User: Here is the target, the toxin MazF from Yersiniaceae: MIEYVPDAGDVVWLRTANGHQVVLVISAQAYNRRVGRMLCCPVTVDLKGYPFEVPLGGDPASAALADQLTSLDWRPRDAQLRGRAEPPALNAVRKLAHVLIG

And here is the starting binder, a nanobody: QVQLQESGGGLVQAGGSLRLSCAASGTLYDIFSMGWYRQAPGKEREFVATINIYGLTGYADSVKGRFTISRDNAKNTVYLQMNSLKPEDTAVYYCAVADLLGGGGSGIREYWGQGTQVTVSS

Predicted structure:
Amino acid sequence: MIEYVPDAGDVVWLRTANGHQVVLVISAQAYNRRVGRMLCCPVTVDLKGYPFEVPLGGDPASAALADQLTSLDWRPRDAQLRGRAEPPALNAVRKLAHVLIG
Amino acid sequence: QVQLQESGGGLVQAGGSLRLSCAASGTLYDIFSMGWYRQAPGKEREFVATINIYGLTGYADSVKGRFTISRDNAKNTVYLQMNSLKPEDTAVYYCAVADLLGGGGSGIREYWGQGTQVTVSS
């Protein structure tokens, strides 16, 4: 059985104490495999129209929160692939993160 | 020195349609997103629709399937096509623009229009 390793653009379900968290993976697979962590953004279905929300579509409609970039250990959280963001969505998240970080 | 000019509001009967326009002018560097918000009497301003430079759109649940947002980047103009209008859509509609400074730099400036009234009669 081949181990799943998160890759940039993956929409991933992470196990939490109270259920699951959905994230969009930002960091590349080679880094994620080697280090056992990943940079990611939360995904929400509670759209408020803030500039840092990047629509991902779906039913219910969802968005990535580009200003909430974080680093997580993905193996202990039992990361499960649920989908992939289209390239424009990943590009939008990267552009917004760049604005914040420099 | 940025101005947002909304147009297209007015009075319409329930079930009708309206198209709002918002043209942005002045010193703008990198318009990332354009959107529509509304505020009904006695309520907080709420999100209606957004569209970004990559063409990704988001809608509030209350308007999904009835409203369509679009933009014309050459004219720095955003549109809101509102179909199947209901009395609860009555509000002042505001457009908003998020402008990025210098592409790869830090900072976002938000600009807001003065609003246009939409009234839907039963």
């Amino acid at each position: 059985m081949i181990e799943y390793v998160p890759d940039a653009g993956d929409v991933v379900w992470l196990r939490t104490a109270n259920g699951h968290q959905v994230v969009l993976v930002i960091s590349a697979q080679a880094y994620n495999r080697r280090v056992g962590r990943m940079l990611c953004c939360p995904v929400t279905v509670d759209l408020k129209g803030y500039p840092f929300e990047v629509p991902l579509g779906g039913d219910p409609a969802s968005a990535a929160l580009a200003d909430q970039l974080t680093s997580l250990d993905w193996r202990p959280r039992d990361a499960q692939l649920r989908g992939r963001a289209e390239p424009p969505a990943l590009n939008a998240v990267r552009k917004l993160a760049h604005v914040l970080i420099g | 020195q940025v101005q947002l000019q909304e147009s297209g509001g007015g009075l319409v009967q329930a079930g009708g349609s309206l198209r709002l326009s918002c043209a942005a002018s002045g010193t703008l560097y990198d318009i990332f997103s354009m959107g529509w918000y509304r505020q009904a009497p006695g309520k907080e301003r709420e999100f209606v629709a957004t569209i970004n430079i990559y063409g990704l759109t988001g809608y509030a649940d209350s308007v999904k399937g009835r409203f369509t947002i679009s933009r014309d980047n050459a004219k720095n103009t955003v549109y809101l096509q509102m179909n199947s209008l209901k009395p609860e859509d009555t509000a002042v509609y505001y457009c908003a623009v998020a402008d990025l400074l210098g592409g790869g730099g830090s900072g976002i400036r938000e600009y807001w229009g003065q609003g246009t009234q939409v009234t839907v009669s039963s």

Where do they meet?

Reply: The site combines a helical stretch of the target, from Pro88 to Leu100, with a loop and strand running from Leu47 to Pro55. Numbering is sequential along each chain, not an antibody scheme. All structures and outcomes here are computed rather than measured.

User: Binder Ala98, in CDR3, grazes target Pro51. Is Ala98→Phe favourable or unfavourable for binding?

Reply: Favourable, as predicted, so this becomes the working design. Phe98 packs against target Pro51, while binder Glu110 loses its packing there. The aromatic face probably covers the proline ring as a methyl group cannot.

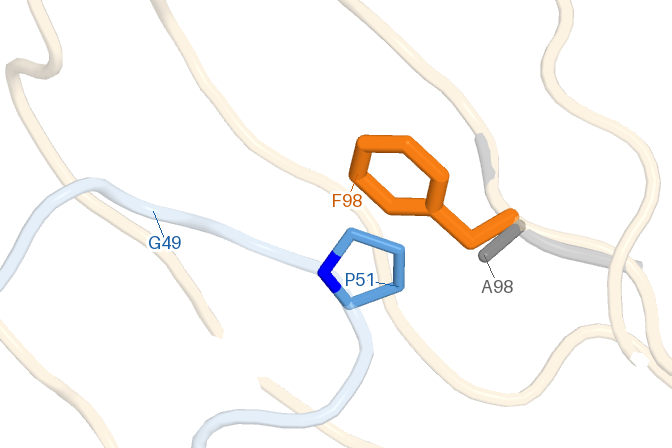
Ala98→Phe beside target Gly49 and Pro51, with the old side chain gray, the new one orange and target residues blue. Throughout, dashed lines are the polar contacts of just the one model drawn; the text counts only contacts that most of the models share.

User: Binder Leu100, in CDR3, rests against target Lys95 and Val99. How does Leu100→Tyr affect recognition?

Reply: Predicted recognition suffers badly, and no reliable pose emerges. Tyrosine's long, rigid ring may not fit where leucine meets the helix.

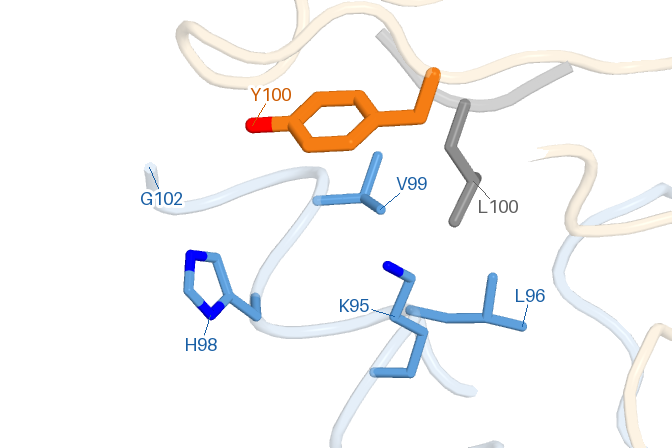
Leu100→Tyr with target Lys95, Leu96 and Val99.

User: Binder Phe32, in CDR1, lies on target Ala92, Lys95 and Leu96, and CDR2's Tyr59 brushes target Leu47. Would Phe32→Arg/Tyr59→Glu compromise the hold?

Reply: Yes, severely: the prediction cannot place the binder with confidence. Arginine would bring positive charge to a largely nonpolar patch beside a lysine, though either swap could be responsible.

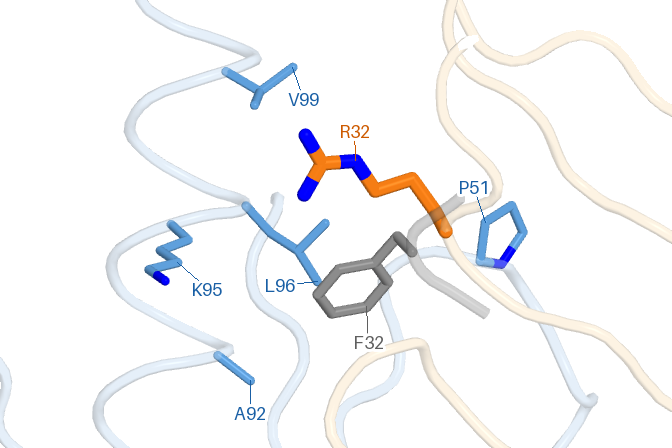
Phe32→Arg with target Ala92, Lys95 and Leu96.

User: Binder Leu56, in CDR2, contacts target Pro55, Pro88 and Ala89, and binder Phe98 covers target Pro51. Would Leu56→Trp/Phe98→Asp hurt the grip?

Reply: Yes, predicted binding weakens sharply, leaving no trustworthy pose. Tryptophan may crowd the prolines, and aspartate gives up the helpful ring, but their effects cannot be separated.

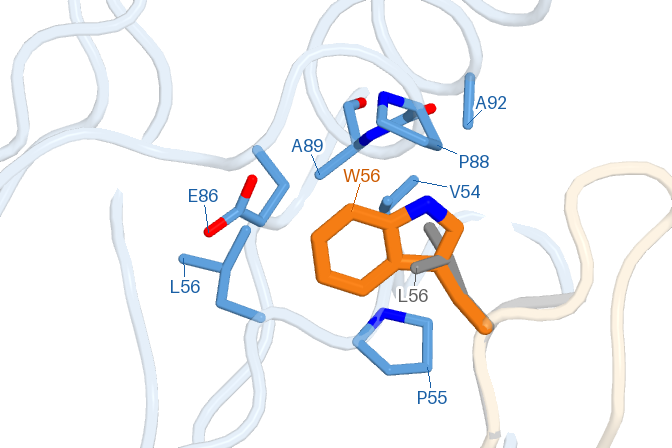
Leu56→Trp, laid onto the earlier design's pose, with target Pro55, Pro88 and Ala89.

User: Binder Phe32 sits on the target's helix and binder Leu56 between its Pro55 and Pro88. True or false: Phe32→Val/Leu56→Trp changes binding very little.

Reply: False; modelled binding deteriorates greatly, and the pose is uncertain. Valine may leave a gap against the helix while tryptophan overfills its own spot.

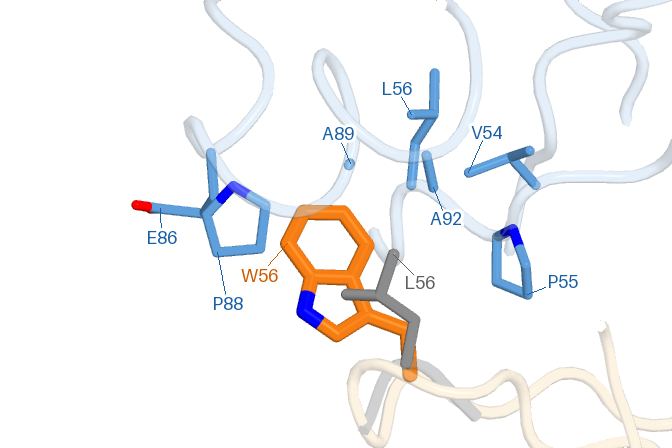
Leu56→Trp with target Val54, Pro55, Pro88 and Ala89.

User: Binder Leu56 packs against target Pro55, which neighbouring Thr57 only skims. Is Leu56→Arg/Thr57→Leu favourable or unfavourable?

Reply: Strongly unfavourable in the prediction, with no dependable pose. Like tryptophan, arginine may be too large for leucine's nonpolar niche, although neither is tested alone.

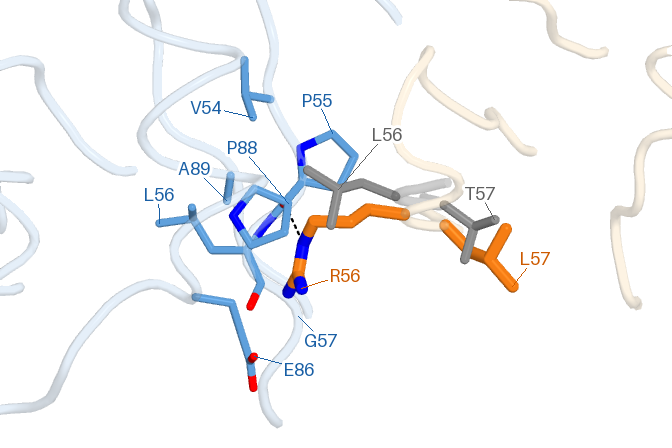
Leu56→Arg/Thr57→Leu with target Pro55, Pro88 and Ala89.

User: Binder Phe32 covers target Ala92, Lys95 and Leu96, while CDR3's Glu110 just reaches target Pro51. What does Phe32→Leu/Glu110→Lys do to recognition?

Reply: Computed recognition falls steeply, and the binder has no convincing placement. Even a nonpolar replacement may miss phenylalanine's broad face, but the charge reversal could matter too.

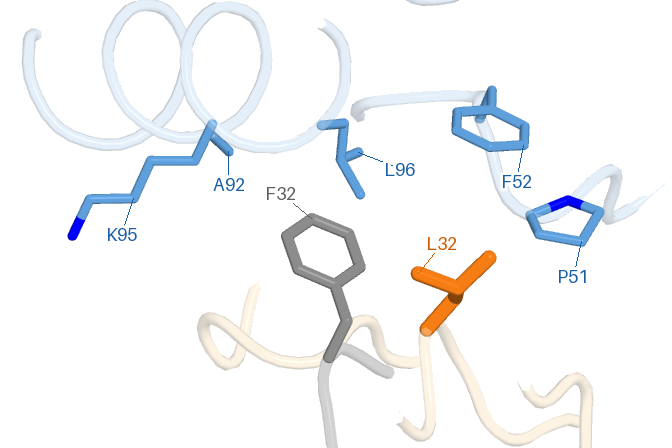
Phe32→Leu with target Ala92, Lys95 and Leu96.

User: Binder Thr50, in CDR2, lightly touches target Pro55, and binder Leu100 leans on target Lys95 and Val99. Would Thr50→Val/Leu100→Gln compromise the hold?

Reply: Yes, the expected hold is far weaker, and the pose is unresolved. Glutamine's polar amide probably suits that greasy contact poorly, though the valine may contribute.

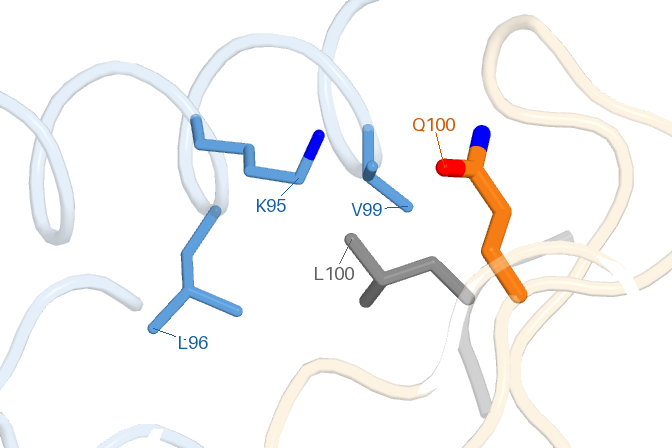
Leu100→Gln, laid onto the earlier design's pose, with target Lys95, Leu96 and Val99.

User: In the binder's CDR3, Leu101 has no consistent contact and Glu110 grazes target Pro51. Would Leu101→Ser/Glu110→Asp hurt the grip?

Reply: No, predicted binding holds about steady, and the working design stays as it is. Neither new residue keeps a contact, and binder Tyr37 loses its packing against target Gly49. Both swapped positions appear peripheral.

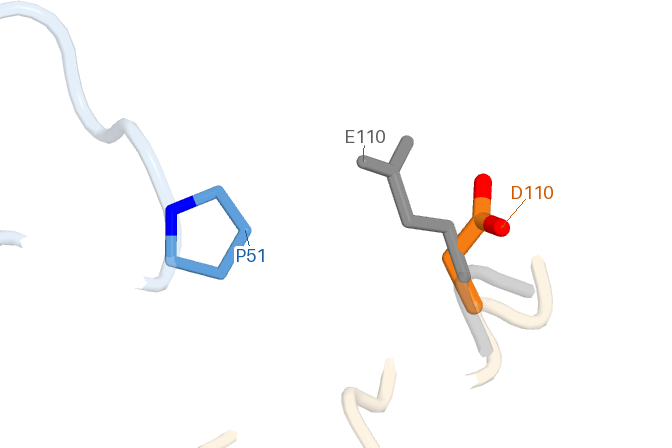
Glu110→Asp near target Pro51.

User: Binder Ile31, in CDR1, has no stable contact, and CDR3's Ile108 presses on target Phe52. True or false: Ile31→Val/Ile108→Phe changes binding very little.

Reply: False; predicted binding improves, and both swaps enter the working design. Val31 still makes no lasting contact, while Phe108 packs against target Phe52. Ring-to-ring packing is a plausible cause, though it isn't isolated.

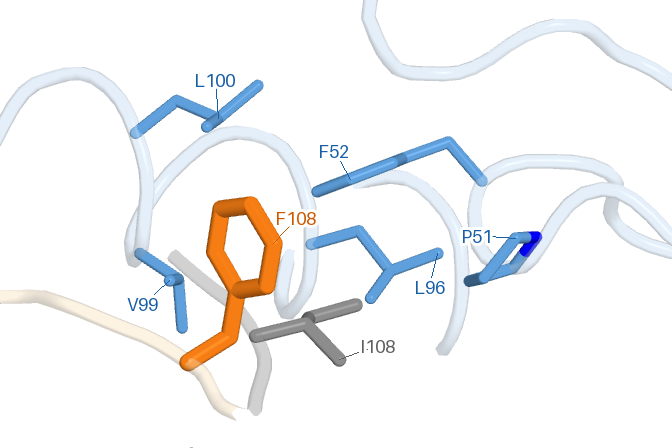
Ile108→Phe with target Pro51, Phe52 and Val99.

User: Binder Asp30, in CDR1, forms a salt bridge with target Lys95, and binder Tyr59 brushes target Leu47. Is Asp30→Arg/Tyr59→Phe favourable or unfavourable?

Reply: Very unfavourable, as modelled. Arg30 puts positive charge near target Lys95, and binder Tyr54 loses its packing on that lysine. Phe59 keeps the light touch, so replacing attraction with repulsion is the likelier explanation.

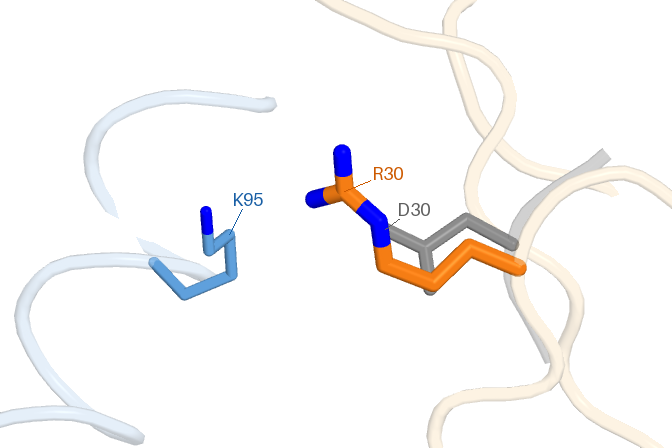
Asp30→Arg beside target Lys95.

User: Binder Tyr54, in CDR2, spans target Pro88, Asn91, Ala92 and Lys95, while Tyr59 skims target Leu47. How does Tyr54→Ile/Tyr59→Ser affect recognition?

Reply: Predicted recognition suffers greatly, with no credible pose. Isoleucine probably cannot cover as much helix as the ring does, though losing the other tyrosine may also count.

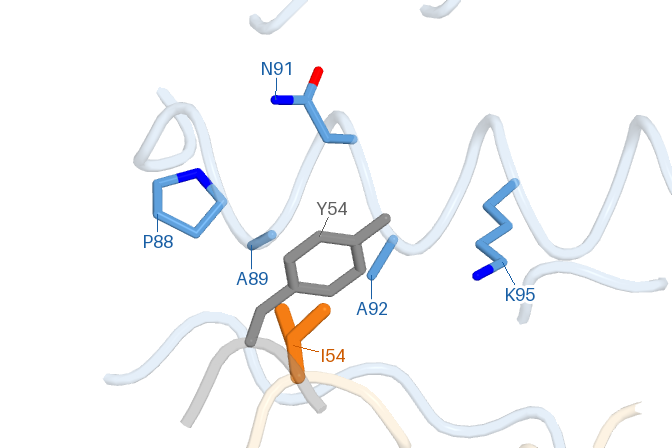
Tyr54→Ile with target Pro88, Asn91, Ala92 and Lys95.

User: Binder Gly58, in CDR2, barely meets target Pro55, and CDR3's Ser106 grazes target Val99. Would Gly58→Ala/Ser106→Gly compromise the hold?

Reply: Unlikely; the predicted hold tightens, and the working design takes both. Ala58 packs against target Pro55, and Gly106 brushes target Val99 and Leu100. The methyl may fill a small gap, while glycine may let the loop settle closer.

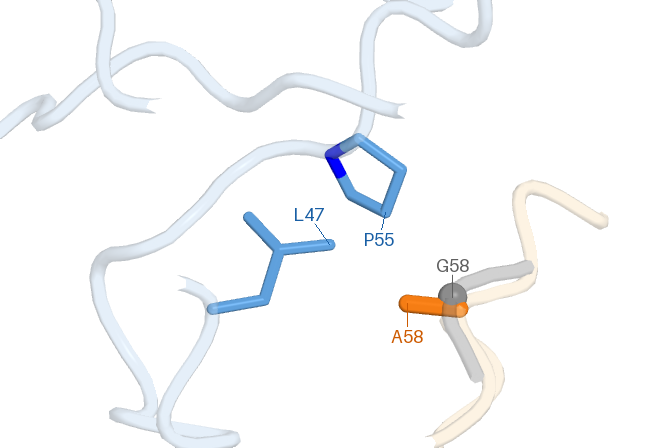
Gly58→Ala with target Leu47 and Pro55.

User: Binder Thr50 now skims target Gly49, and binder Leu100 contacts target Lys95, Leu96 and Val99. Would Thr50→Leu/Leu100→Tyr hurt the grip?

Reply: Yes, the computed grip is much weaker. Leu50 only grazes target Gly49, Tyr50 and Glu53, and Tyr100 retains just target Val99. Binder Phe108 gains target Pro51, but binder Tyr54 loses target Pro88 and binder Phe98 loses target Phe52. Since Leu100→Tyr also fares badly alone, its poor fit probably contributes.

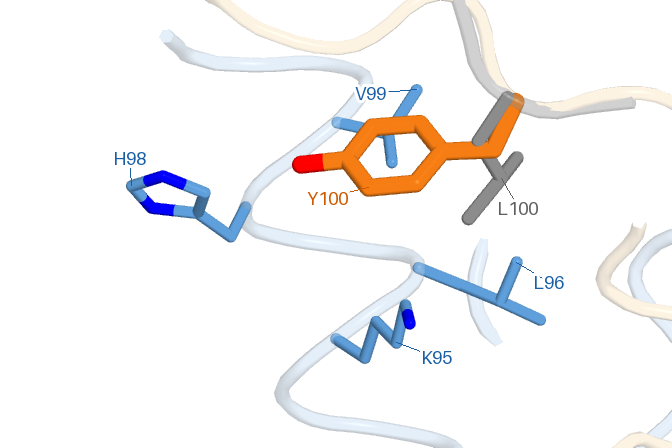
Leu100→Tyr with target Lys95, Leu96 and Val99.

User: Binder Ala58 sits against target Pro55. True or false: Ala58→Arg changes binding very little.

Reply: False; predicted binding deteriorates drastically, and no pose is well supported. A space that accommodates glycine or alanine probably cannot take a long, charged chain.

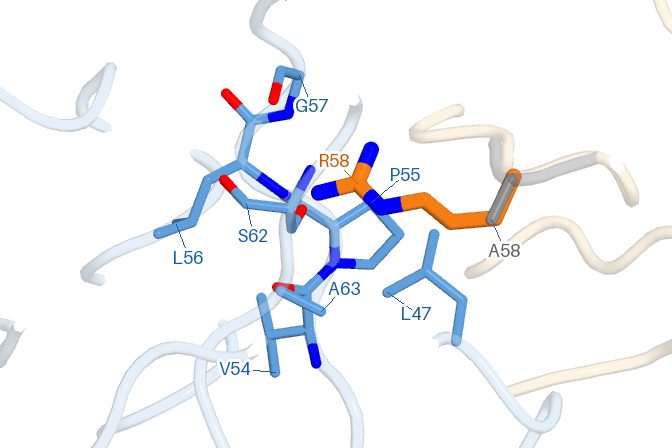
Ala58→Arg, laid onto the earlier design's pose, with target Leu47, Val54 and Pro55.

User: Binder Asp30 pairs with target Lys95, and CDR1's Ser33 has no regular contact. Is Asp30→Glu/Ser33→Asn favourable or unfavourable?

Reply: Neither; it looks neutral in the prediction and isn't carried forward. Glu30 keeps the salt bridge and Asn33 brushes target Pro51, while binder Tyr54 and Ala58 lose their packing on target Pro88 and Pro55, respectively. Charge seems to matter more than length at position 30.

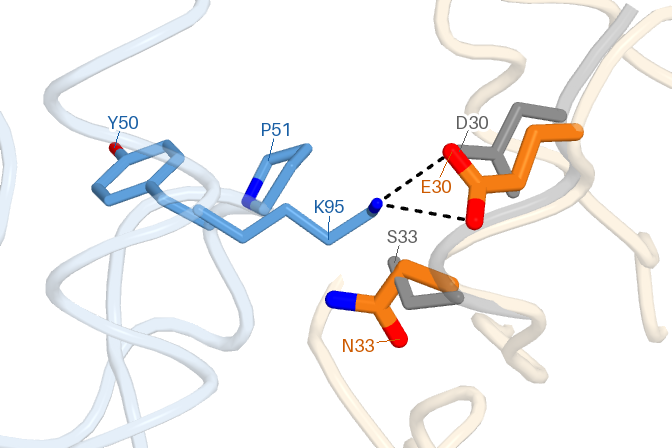
Asp30→Glu/Ser33→Asn with target Tyr50, Pro51 and Lys95.

User: Binder Arg109, in CDR3, makes no persistent contact. What does Arg109→Glu do to recognition?

Reply: Modelled recognition looks essentially the same, so arginine stays. Glu109 doesn't engage the target either, which probably explains why reversing the charge is tolerated.

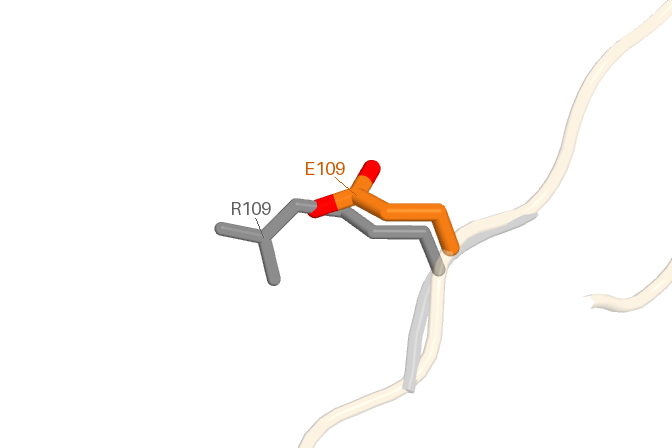
Arg109→Glu, with no target residue close enough to draw.

User: Binder Leu100 lies on target Lys95, Leu96 and Val99, and binder Phe108 on target Phe52 and Val99. Would Leu100→Phe/Phe108→Val compromise the hold?

Reply: Yes, the predicted loss is large. Phe100 reaches target Pro51, Phe52, Leu96 and Val99 but leaves Lys95. Val108 keeps only target Phe52, which binder Phe98 no longer packs against. Moving the ring may disturb how these side chains interlock, though neither swap is isolated.

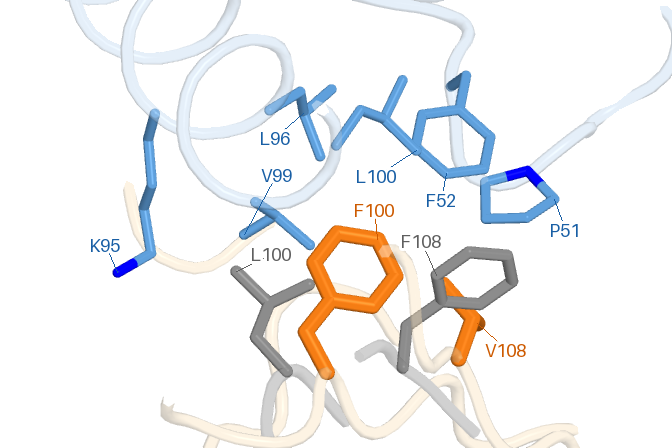
Leu100→Phe/Phe108→Val with target Pro51, Phe52, Lys95, Leu96 and Val99.

User: Which design comes out best overall?

Reply: The one carrying Ile31→Val/Gly58→Ala/Ala98→Phe/Ser106→Gly/Ile108→Phe. It is predicted to bind far better than the start, with a confidently modelled interface.

Its sequence is: QVQLQESGGGLVQAGGSLRLSCAASGTLYDVFSMGWYRQAPGKEREFVATINIYGLTAYADSVKGRFTISRDNAKNTVYLQMNSLKPEDTAVYYCAVFDLLGGGGGGFREYWGQGTQVTVSS

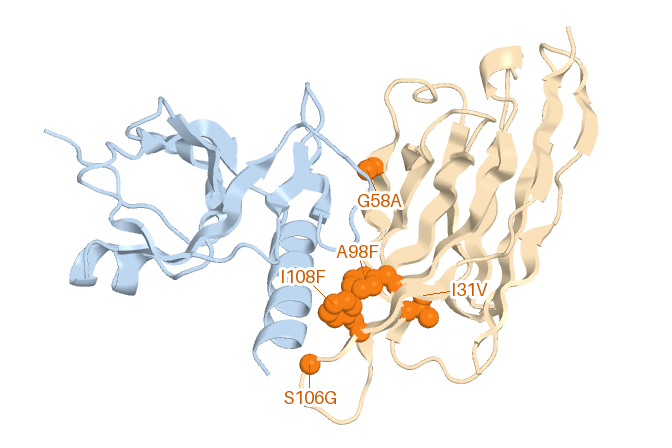
The final complex, with the target pale blue, the binder pale orange and side chains that differ from the start as orange spheres.

User: What does this target want from a binder?

Reply: The predictions favour close nonpolar packing, plus an acid at binder position 30, aspartate or glutamate, facing target Lys95. Along the target's helix, they favour the binder's aromatic Phe32 and Tyr54 and aliphatic Leu100, with binder Leu56 bridging target Pro55 and Pro88.

At the target's loop, they favour rings at binder positions 98 and 108, against target Pro51 and Phe52, and a small alanine at 58 against target Pro55. Binder framework residues Tyr37 and Phe47 also contact the loop, with Tyr37 hydrogen-bonding to the backbone of target Gly49, but neither is varied.

The predictions argue against positive charge at binder position 30, bulk at 56 or 58, rings or polar groups at 100, and giving up the rings at 32 or 54. Much of that rests on paired swaps; only Leu100→Tyr and Ala58→Arg show their predicted harm alone.